# Changing a nanobody against an XRE-family HTH domain

The target is the XRE-family HTH domain of a bacterial DNA-binding transcriptional regulator.

Target: MINTNYEYYEDYEITRSDRWSIADRIRQSRESKNLTKTEMADLLDMTSDNYTRIESGRQLCTTTNLIKICRILGVSADYLLFAGTEDGFVAEVRMLFKGRDEKELKKGINILKAYFGTESERNE

Starting nanobody, numbered sequentially: QVQLQESGGGLVQAGGSLRLSCAASGSISGIITMGWYRQAPGKEREFVAGILKAGTARYADSVKGRFTISRDNAKNTVYLQMNSLKPEDTAVYYCAVERLGPGVAVTLFGGPVDYWGQGTQVTVSS

Here is the predicted structure of the unmutated complex.
Amino acid sequence: MINTNYEYYEDYEITRSDRWSIADRIRQSRESKNLTKTEMADLLDMTSDNYTRIESGRQLCTTTNLIKICRILGVSADYLLFAGTEDGFVAEVRMLFKGRDEKELKKGINILKAYFGTESERNE
Amino acid sequence: QVQLQESGGGLVQAGGSLRLSCAASGSISGIITMGWYRQAPGKEREFVAGILKAGTARYADSVKGRFTISRDNAKNTVYLQMNSLKPEDTAVYYCAVERLGPGVAVTLFGGPVDYWGQGTQVTVSS
Repeated sequence: MINTNYEYYEDYEITRSDRWSIADRIRQSRESKNLTKTEMADLLDMTSDNYTRIESGRQLCTTTNLIKICRILGVSADYLLFAGTEDGFVAEVRMLFKGRDEKELKKGINILKAYFGTESERNE
Repeated sequence: QVQLQESGGGLVQAGGSLRLSCAASGSISGIITMGWYRQAPGKEREFVAGILKAGTARYADSVKGRFTISRDNAKNTVYLQMNSLKPEDTAVYYCAVERLGPGVAVTLFGGPVDYWGQGTQVTVSS
């Protein structure tokens, strides 16, 4: 599925709704890991009040804190920022390649190149 | 590599107190959680308490109100103050460390422990 939420890149801006959605995904991820807000704030080296402002959407986290949140919660920045707008087929391919060594990855890539590169070109 | 040095175990009468210590050394960068597990004879190792850098702590239900965990970050040392000890607290107590590694999410002792101490025996007589 192609993401169409940003039809025109020059019109993009972070809305209050975007902040709320990002904050909500952070909250859901924290809760799924059974972490309290106080524990999360400790891990981020910030006050509980400051963390609460982030998780309520009143404050957008800094890039540094976004990186830490991703590491602590084991989630991608793409998920937190965009709800994982990655195409489901792309995500499926990523999962197939996860944890494989370099030689296997190169073989897999070459198979895909041969299939897509030659199939689209050879309608003769 | 992290080395964990435990101390403070021993024999105590029911109702008594003990204080365990565990000092971490070696490659201590990235240590997130320090804490304690225990294993009684014939039982599986179980979580007792864990503490984060600013002092946020978790406790097993069986020890809440009786045990207090604390941490001295300058010494990389965790302490377990055990009060109102009961015979069922008799176990080998293990220092445990969870660290933040590449590609590994924080679990706060909800998953594998990265490093264990050698264990210190606590025996509570009735």

All structures and outcomes here come from computation, and none has been checked by experiment.

## R58H + L100I

The binder's R58, in CDR2, forms a salt bridge with target E39 and hydrogen-bonds to the backbone of target N34. Its L100, in CDR3, rests against target R71. What do histidine and isoleucine do here?

Prediction: Binding is greatly reduced, and no reliable pose emerges. Histidine is shorter than arginine and mostly neutral, so it probably cannot maintain the salt bridge, although L100I may contribute.

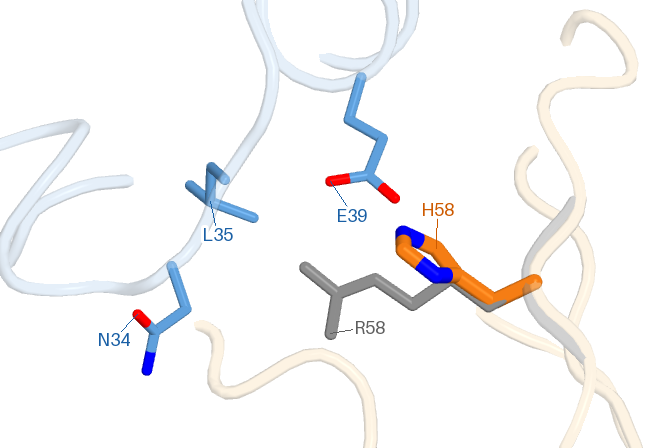
R58H overlaid on the earlier pose near N34, L35 and E39, with the old side chain gray, the new one orange and target residues blue. In every panel, a dashed line is a polar contact in that particular model; a bond that most other predictions lack is treated as absent in the text.

## L52Y + G103V

Binder L52 lies against target E39, D42 and L43, while binder G103 has no lasting contact. How do larger side chains fare?

Prediction: The mutant scores far below the starting design and has no dependable pose. Tyrosine may overcrowd the leucine's site, or valine may restrict CDR3.

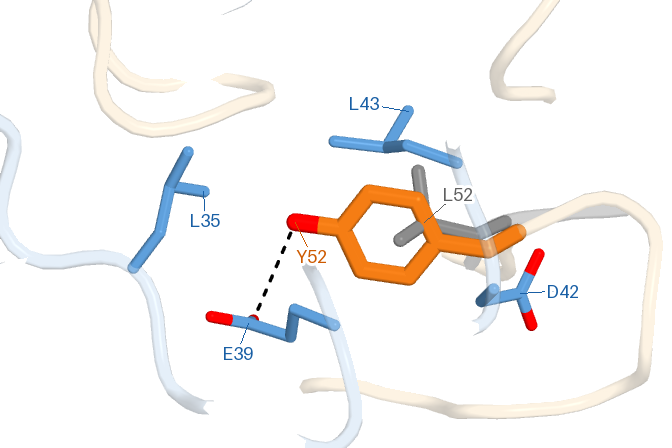
L52Y beside target L35, E39, D42 and L43.

## G103T + T107S

Neither G103 nor T107 in the binder's CDR3 touches the target consistently. Does changing them matter?

Prediction: Affinity is essentially unchanged. Neither new residue finds a stable partner, which may explain the indifference. The starting design is retained.

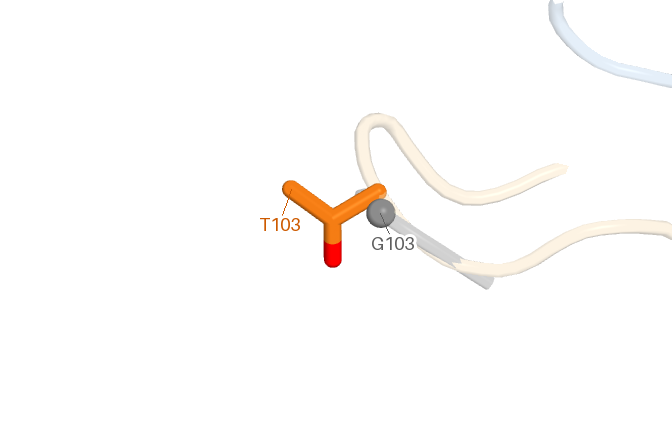
G103T, with no target residue near enough to show.

## A54G + R58F

Binder A54 packs against target D42 and hydrogen-bonds to it through the backbone. Binder R58 links to target E39 and N34. Can glycine and phenylalanine stand in?

Prediction: Affinity falls sharply, leaving no credible pose. Phenylalanine, like histidine, cannot reproduce arginine's long, charged reach. Both R58 mutants carry a second change, however, so its importance remains an inference.

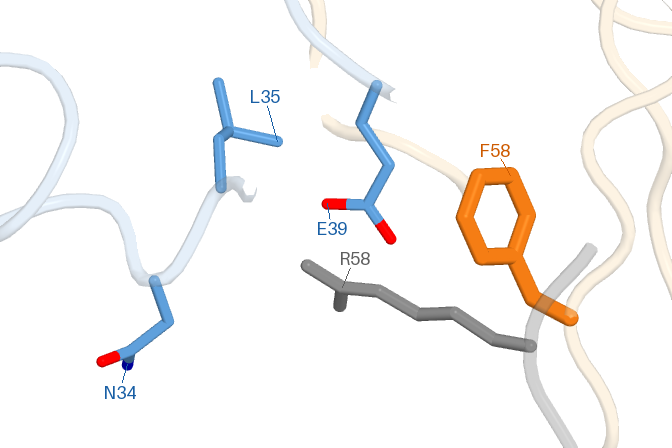
R58F near target N34, L35 and E39.

## A105G

Binder A105 grazes target R71, I72, L73 and G74. What follows from removing its methyl group?

Prediction: Binding is improved, making this the best design so far. G105 grazes the same residues plus target K33, and the backbones of binder V104 and V106 gain hydrogen bonds to K33. Glycine's small size and flexibility probably let the loop settle closer.

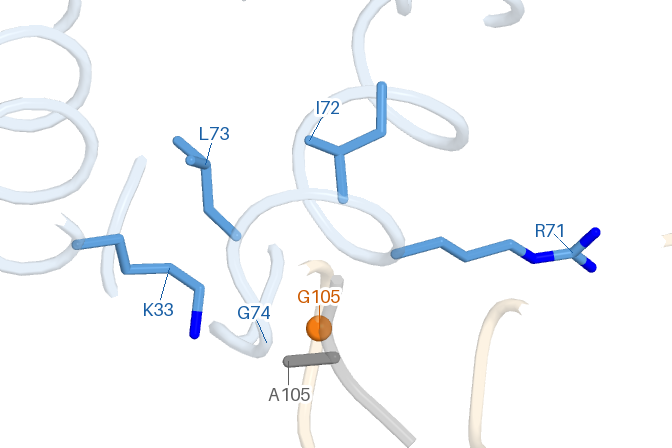
A105G alongside target K33 and R71 to G74.

## T56F + V106P

Binder T56 packs against target E39 and D42, bonding to D42 through both side chain and backbone. Binder V106 contacts target L43 and I72, and its backbone bonds to K33 and the I72 backbone. How does the calculation treat this pair?

Prediction: It is strongly disfavored, with no trustworthy pose. Phenylalanine lacks threonine's hydroxyl and proline lacks a backbone NH, so either could break hydrogen bonds.

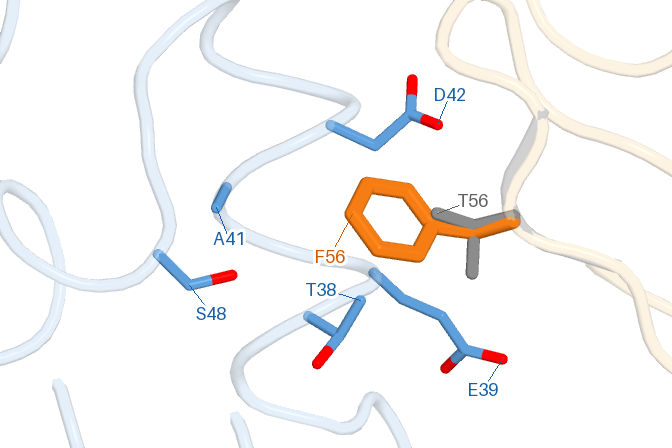
T56F overlaid on the earlier pose near target T38, E39 and D42.

## G105D + L108A

Binder G105 brushes target K33 and R71 to G74, and binder L108 leans on target L35 and E39. What happens with aspartate and alanine?

Prediction: Affinity is lower. Neither new residue holds a contact, and the pose shifts. Binder F109 now meets target E39, but the backbone bonds to K33 and A54's packing on D42 disappear. Aspartate may displace the loop, while alanine is probably too short to replace leucine.

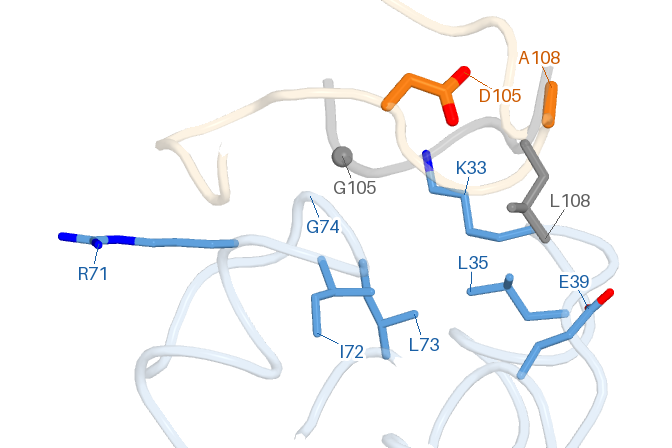
G105D + L108A near target K33, L35, E39 and R71 to G74.

## A54H + L108F

Binder A54 touches target D42, and binder L108 touches target L35 and E39. What is the effect of a ring at each position?

Prediction: Affinity rises, and both changes are kept. H54 preserves the D42 contacts and extends to target D45, packing against it and forming a hydrogen bond. F108 contacts E39 but not L35, and V106 loses its bond to K33. Reaching D45 plausibly explains the gain, though neither change is tried alone.

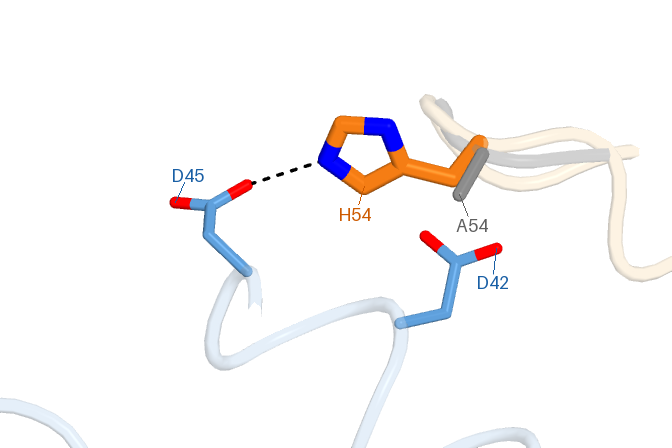
A54H beside target D42 and D45.

## L52N + G105L

Binder L52 covers target E39, D42 and L43, while G105 sits lightly against target K33 and R71 to G74. How do asparagine and leucine compare?

Prediction: This mutant scores far below the best design so far, without a convincing pose. Asparagine gives up a hydrophobic surface, and leucine adds bulk where even alanine is less favored than glycine. Either could be responsible.

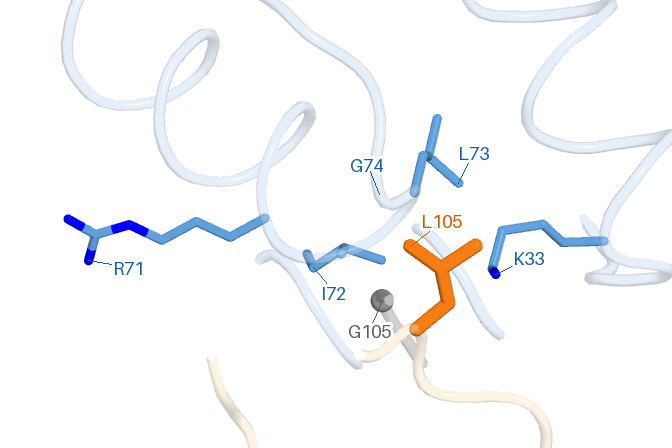
G105L overlaid on the earlier pose near target K33 and R71 to G74.

## T56F

Binder T56 packs against target E39 and D42 and hydrogen-bonds to D42. What does phenylalanine do without an accompanying proline at 106?

Prediction: Binding is again greatly reduced, and no pose is well supported. This change suffices by itself, probably because a bulky ring replaces the hydroxyl that serves D42.

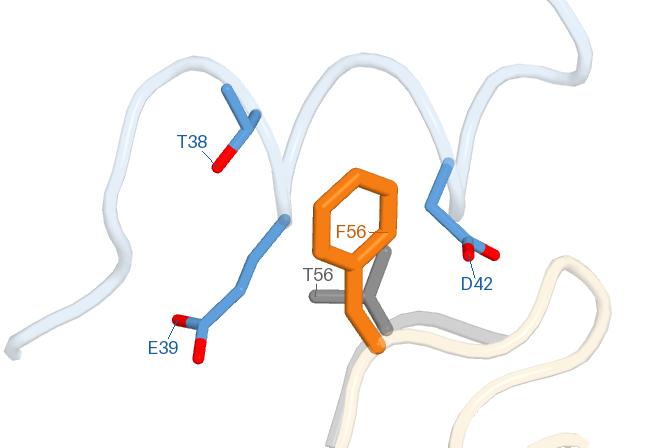
T56F near target T38, E39 and D42.

## H54M + L100W

Binder H54 packs against and bonds to target D42 and D45. Binder L100 rests on target R71. How do methionine and tryptophan perform?

Prediction: Affinity falls. M54 keeps the D42 contacts but loses D45, while W100 packs against R71 and adds a hydrogen bond to its backbone. The lost D45 interaction may outweigh that addition, though tryptophan could carry its own cost.

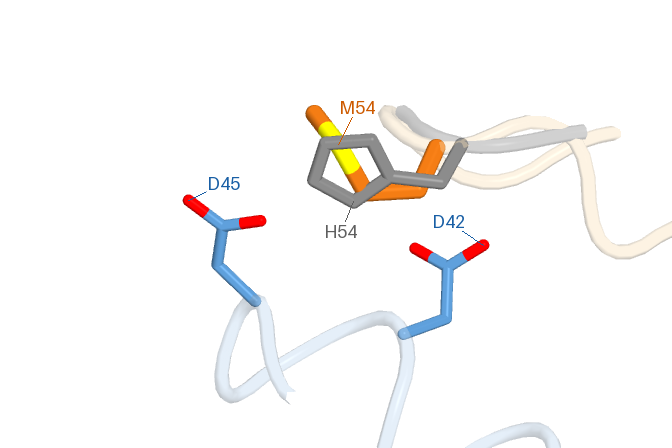
H54M beside target D42 and D45.

## V104T + T107N

Binder V104 bonds to target K33 through its backbone, and binder T107 has no persistent contact. What comes of threonine and asparagine here?

Prediction: Affinity is higher, and this mutant becomes the best design so far. T104 retains the backbone bond, N107 adds a hydrogen bond to K33, and binder F108 now reaches target L35. Asparagine's side-chain oxygen suits a lysine partner and may reach farther than threonine or serine, but T104 could share the credit.

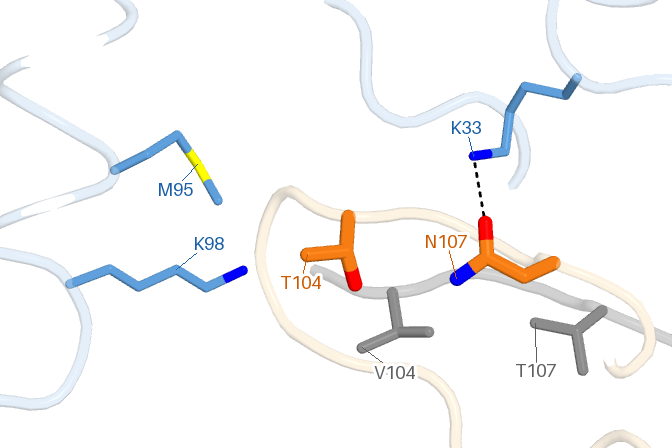
V104T + T107N near target K33, M95 and K98.

## T56F with T104 and N107 in place

Binder T56 now packs against target T38 as well as E39 and D42, and still bonds to D42. How does phenylalanine fare in this setting?

Prediction: The calculation strongly disfavors it. F56 lies against T38 and E39 but loses all contact with D42, and neighboring binder G55 loses its backbone bond to D42 too. The ring appears to disrupt the way CDR2 cradles this aspartate.

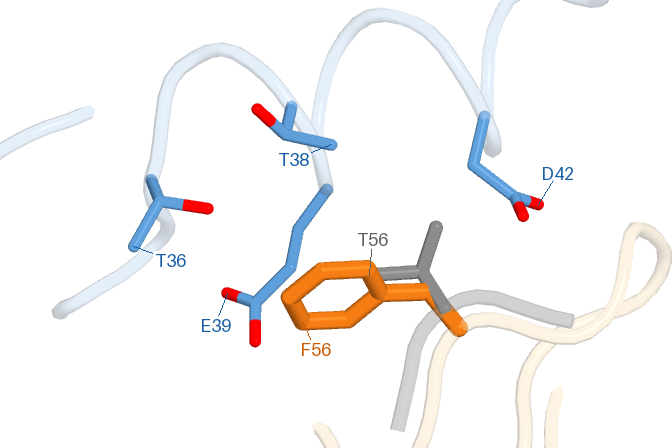
T56F near target T36, T38, E39 and D42.

## I32H

Binder I32, in CDR1, only skims target L43. Does histidine make a difference?

Prediction: Binding is reduced. H32 skims L43 just as lightly, so the contacts do not explain the drop.

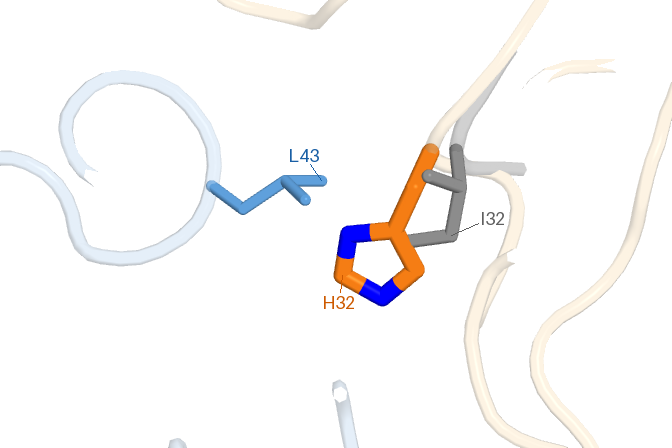
I32H beside target L43.

## G103T + V106T

Binder G103 grazes target G74. Binder V106 packs against target L43 and I72 and shares a backbone hydrogen bond with I72. What does threonine do at both positions?

Prediction: The mutant scores below the best design so far. T103 still grazes G74, but T106 only brushes target K33 and I72, losing the packing and backbone bond. Binder L100 gains contact with I72, while T104 and N107 lose their K33 bonds and H54 stops packing against D45. A hydroxyl probably suits the hydrophobic L43 and I72 patch poorly.

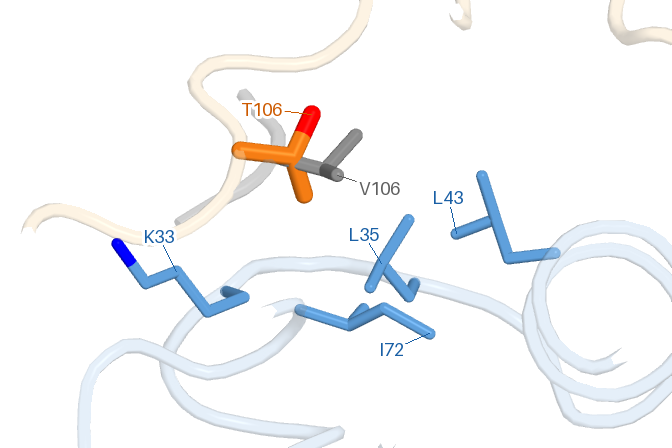
V106T near target K33, L35, L43 and I72.

## G103T

Binder G103 makes only glancing contact with target G74. What does threonine do when V106 stays?

Prediction: Binding is about the same, and the change is not kept. T103 makes the same glancing contact, pointing to V106T as the likely cause of the preceding drop.

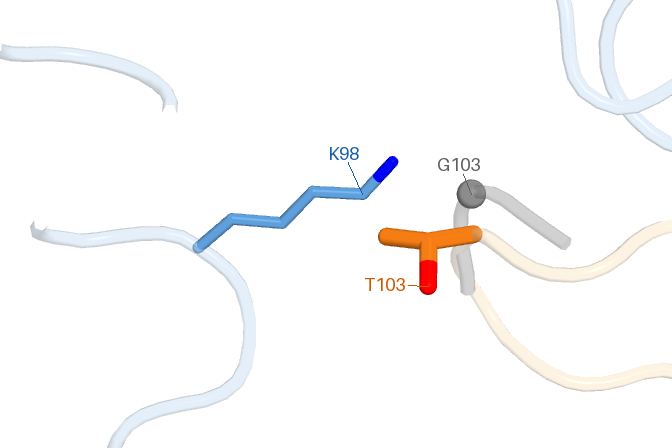
G103T near target K98.

## The resulting design

The best design overall carries A54H + V104T + A105G + T107N + L108F. Its predicted affinity is far higher than the starting nanobody's, and its modelled interface has moderate confidence.

Final sequence: QVQLQESGGGLVQAGGSLRLSCAASGSISGIITMGWYRQAPGKEREFVAGILKHGTARYADSVKGRFTISRDNAKNTVYLQMNSLKPEDTAVYYCAVERLGPGTGVNFFGGPVDYWGQGTQVTVSS

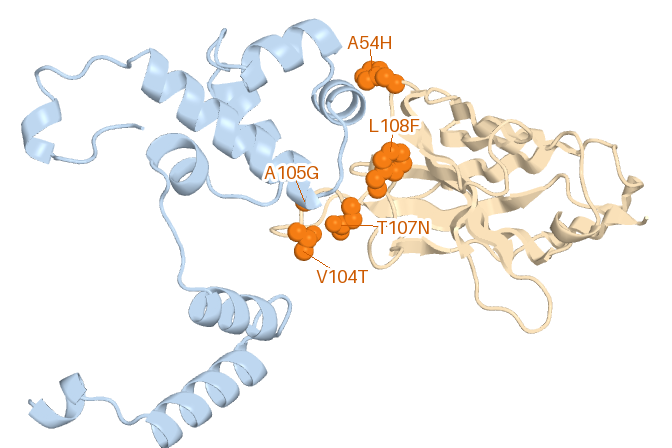
The final complex, with the target pale blue, the binder pale orange and the changed side chains as orange spheres.

## What this target wants

The predictions favor a CDR2 that surrounds target D42 with backbone hydrogen bonds from binder residues 53 to 56 and the small hydroxyl side chain of T56. Around this, they favor leucine at 52 against target L43, histidine at 54 reaching target D45, and arginine at 58 pairing with target E39.

In CDR3, they favor glycine at 105 and hydrophobic valine at 106 against target L43 and I72. The T104 backbone and polar N107 engage target K33, F108 covers target L35 and E39, and L100 rests on target R71. Position 103 tolerates glycine or threonine.

The clearest things to avoid are phenylalanine at 56, histidine at 32 and threonine at 106. Replacing L52 or R58, or putting aspartate or leucine at 105, is also disfavored, although that evidence comes only from paired changes.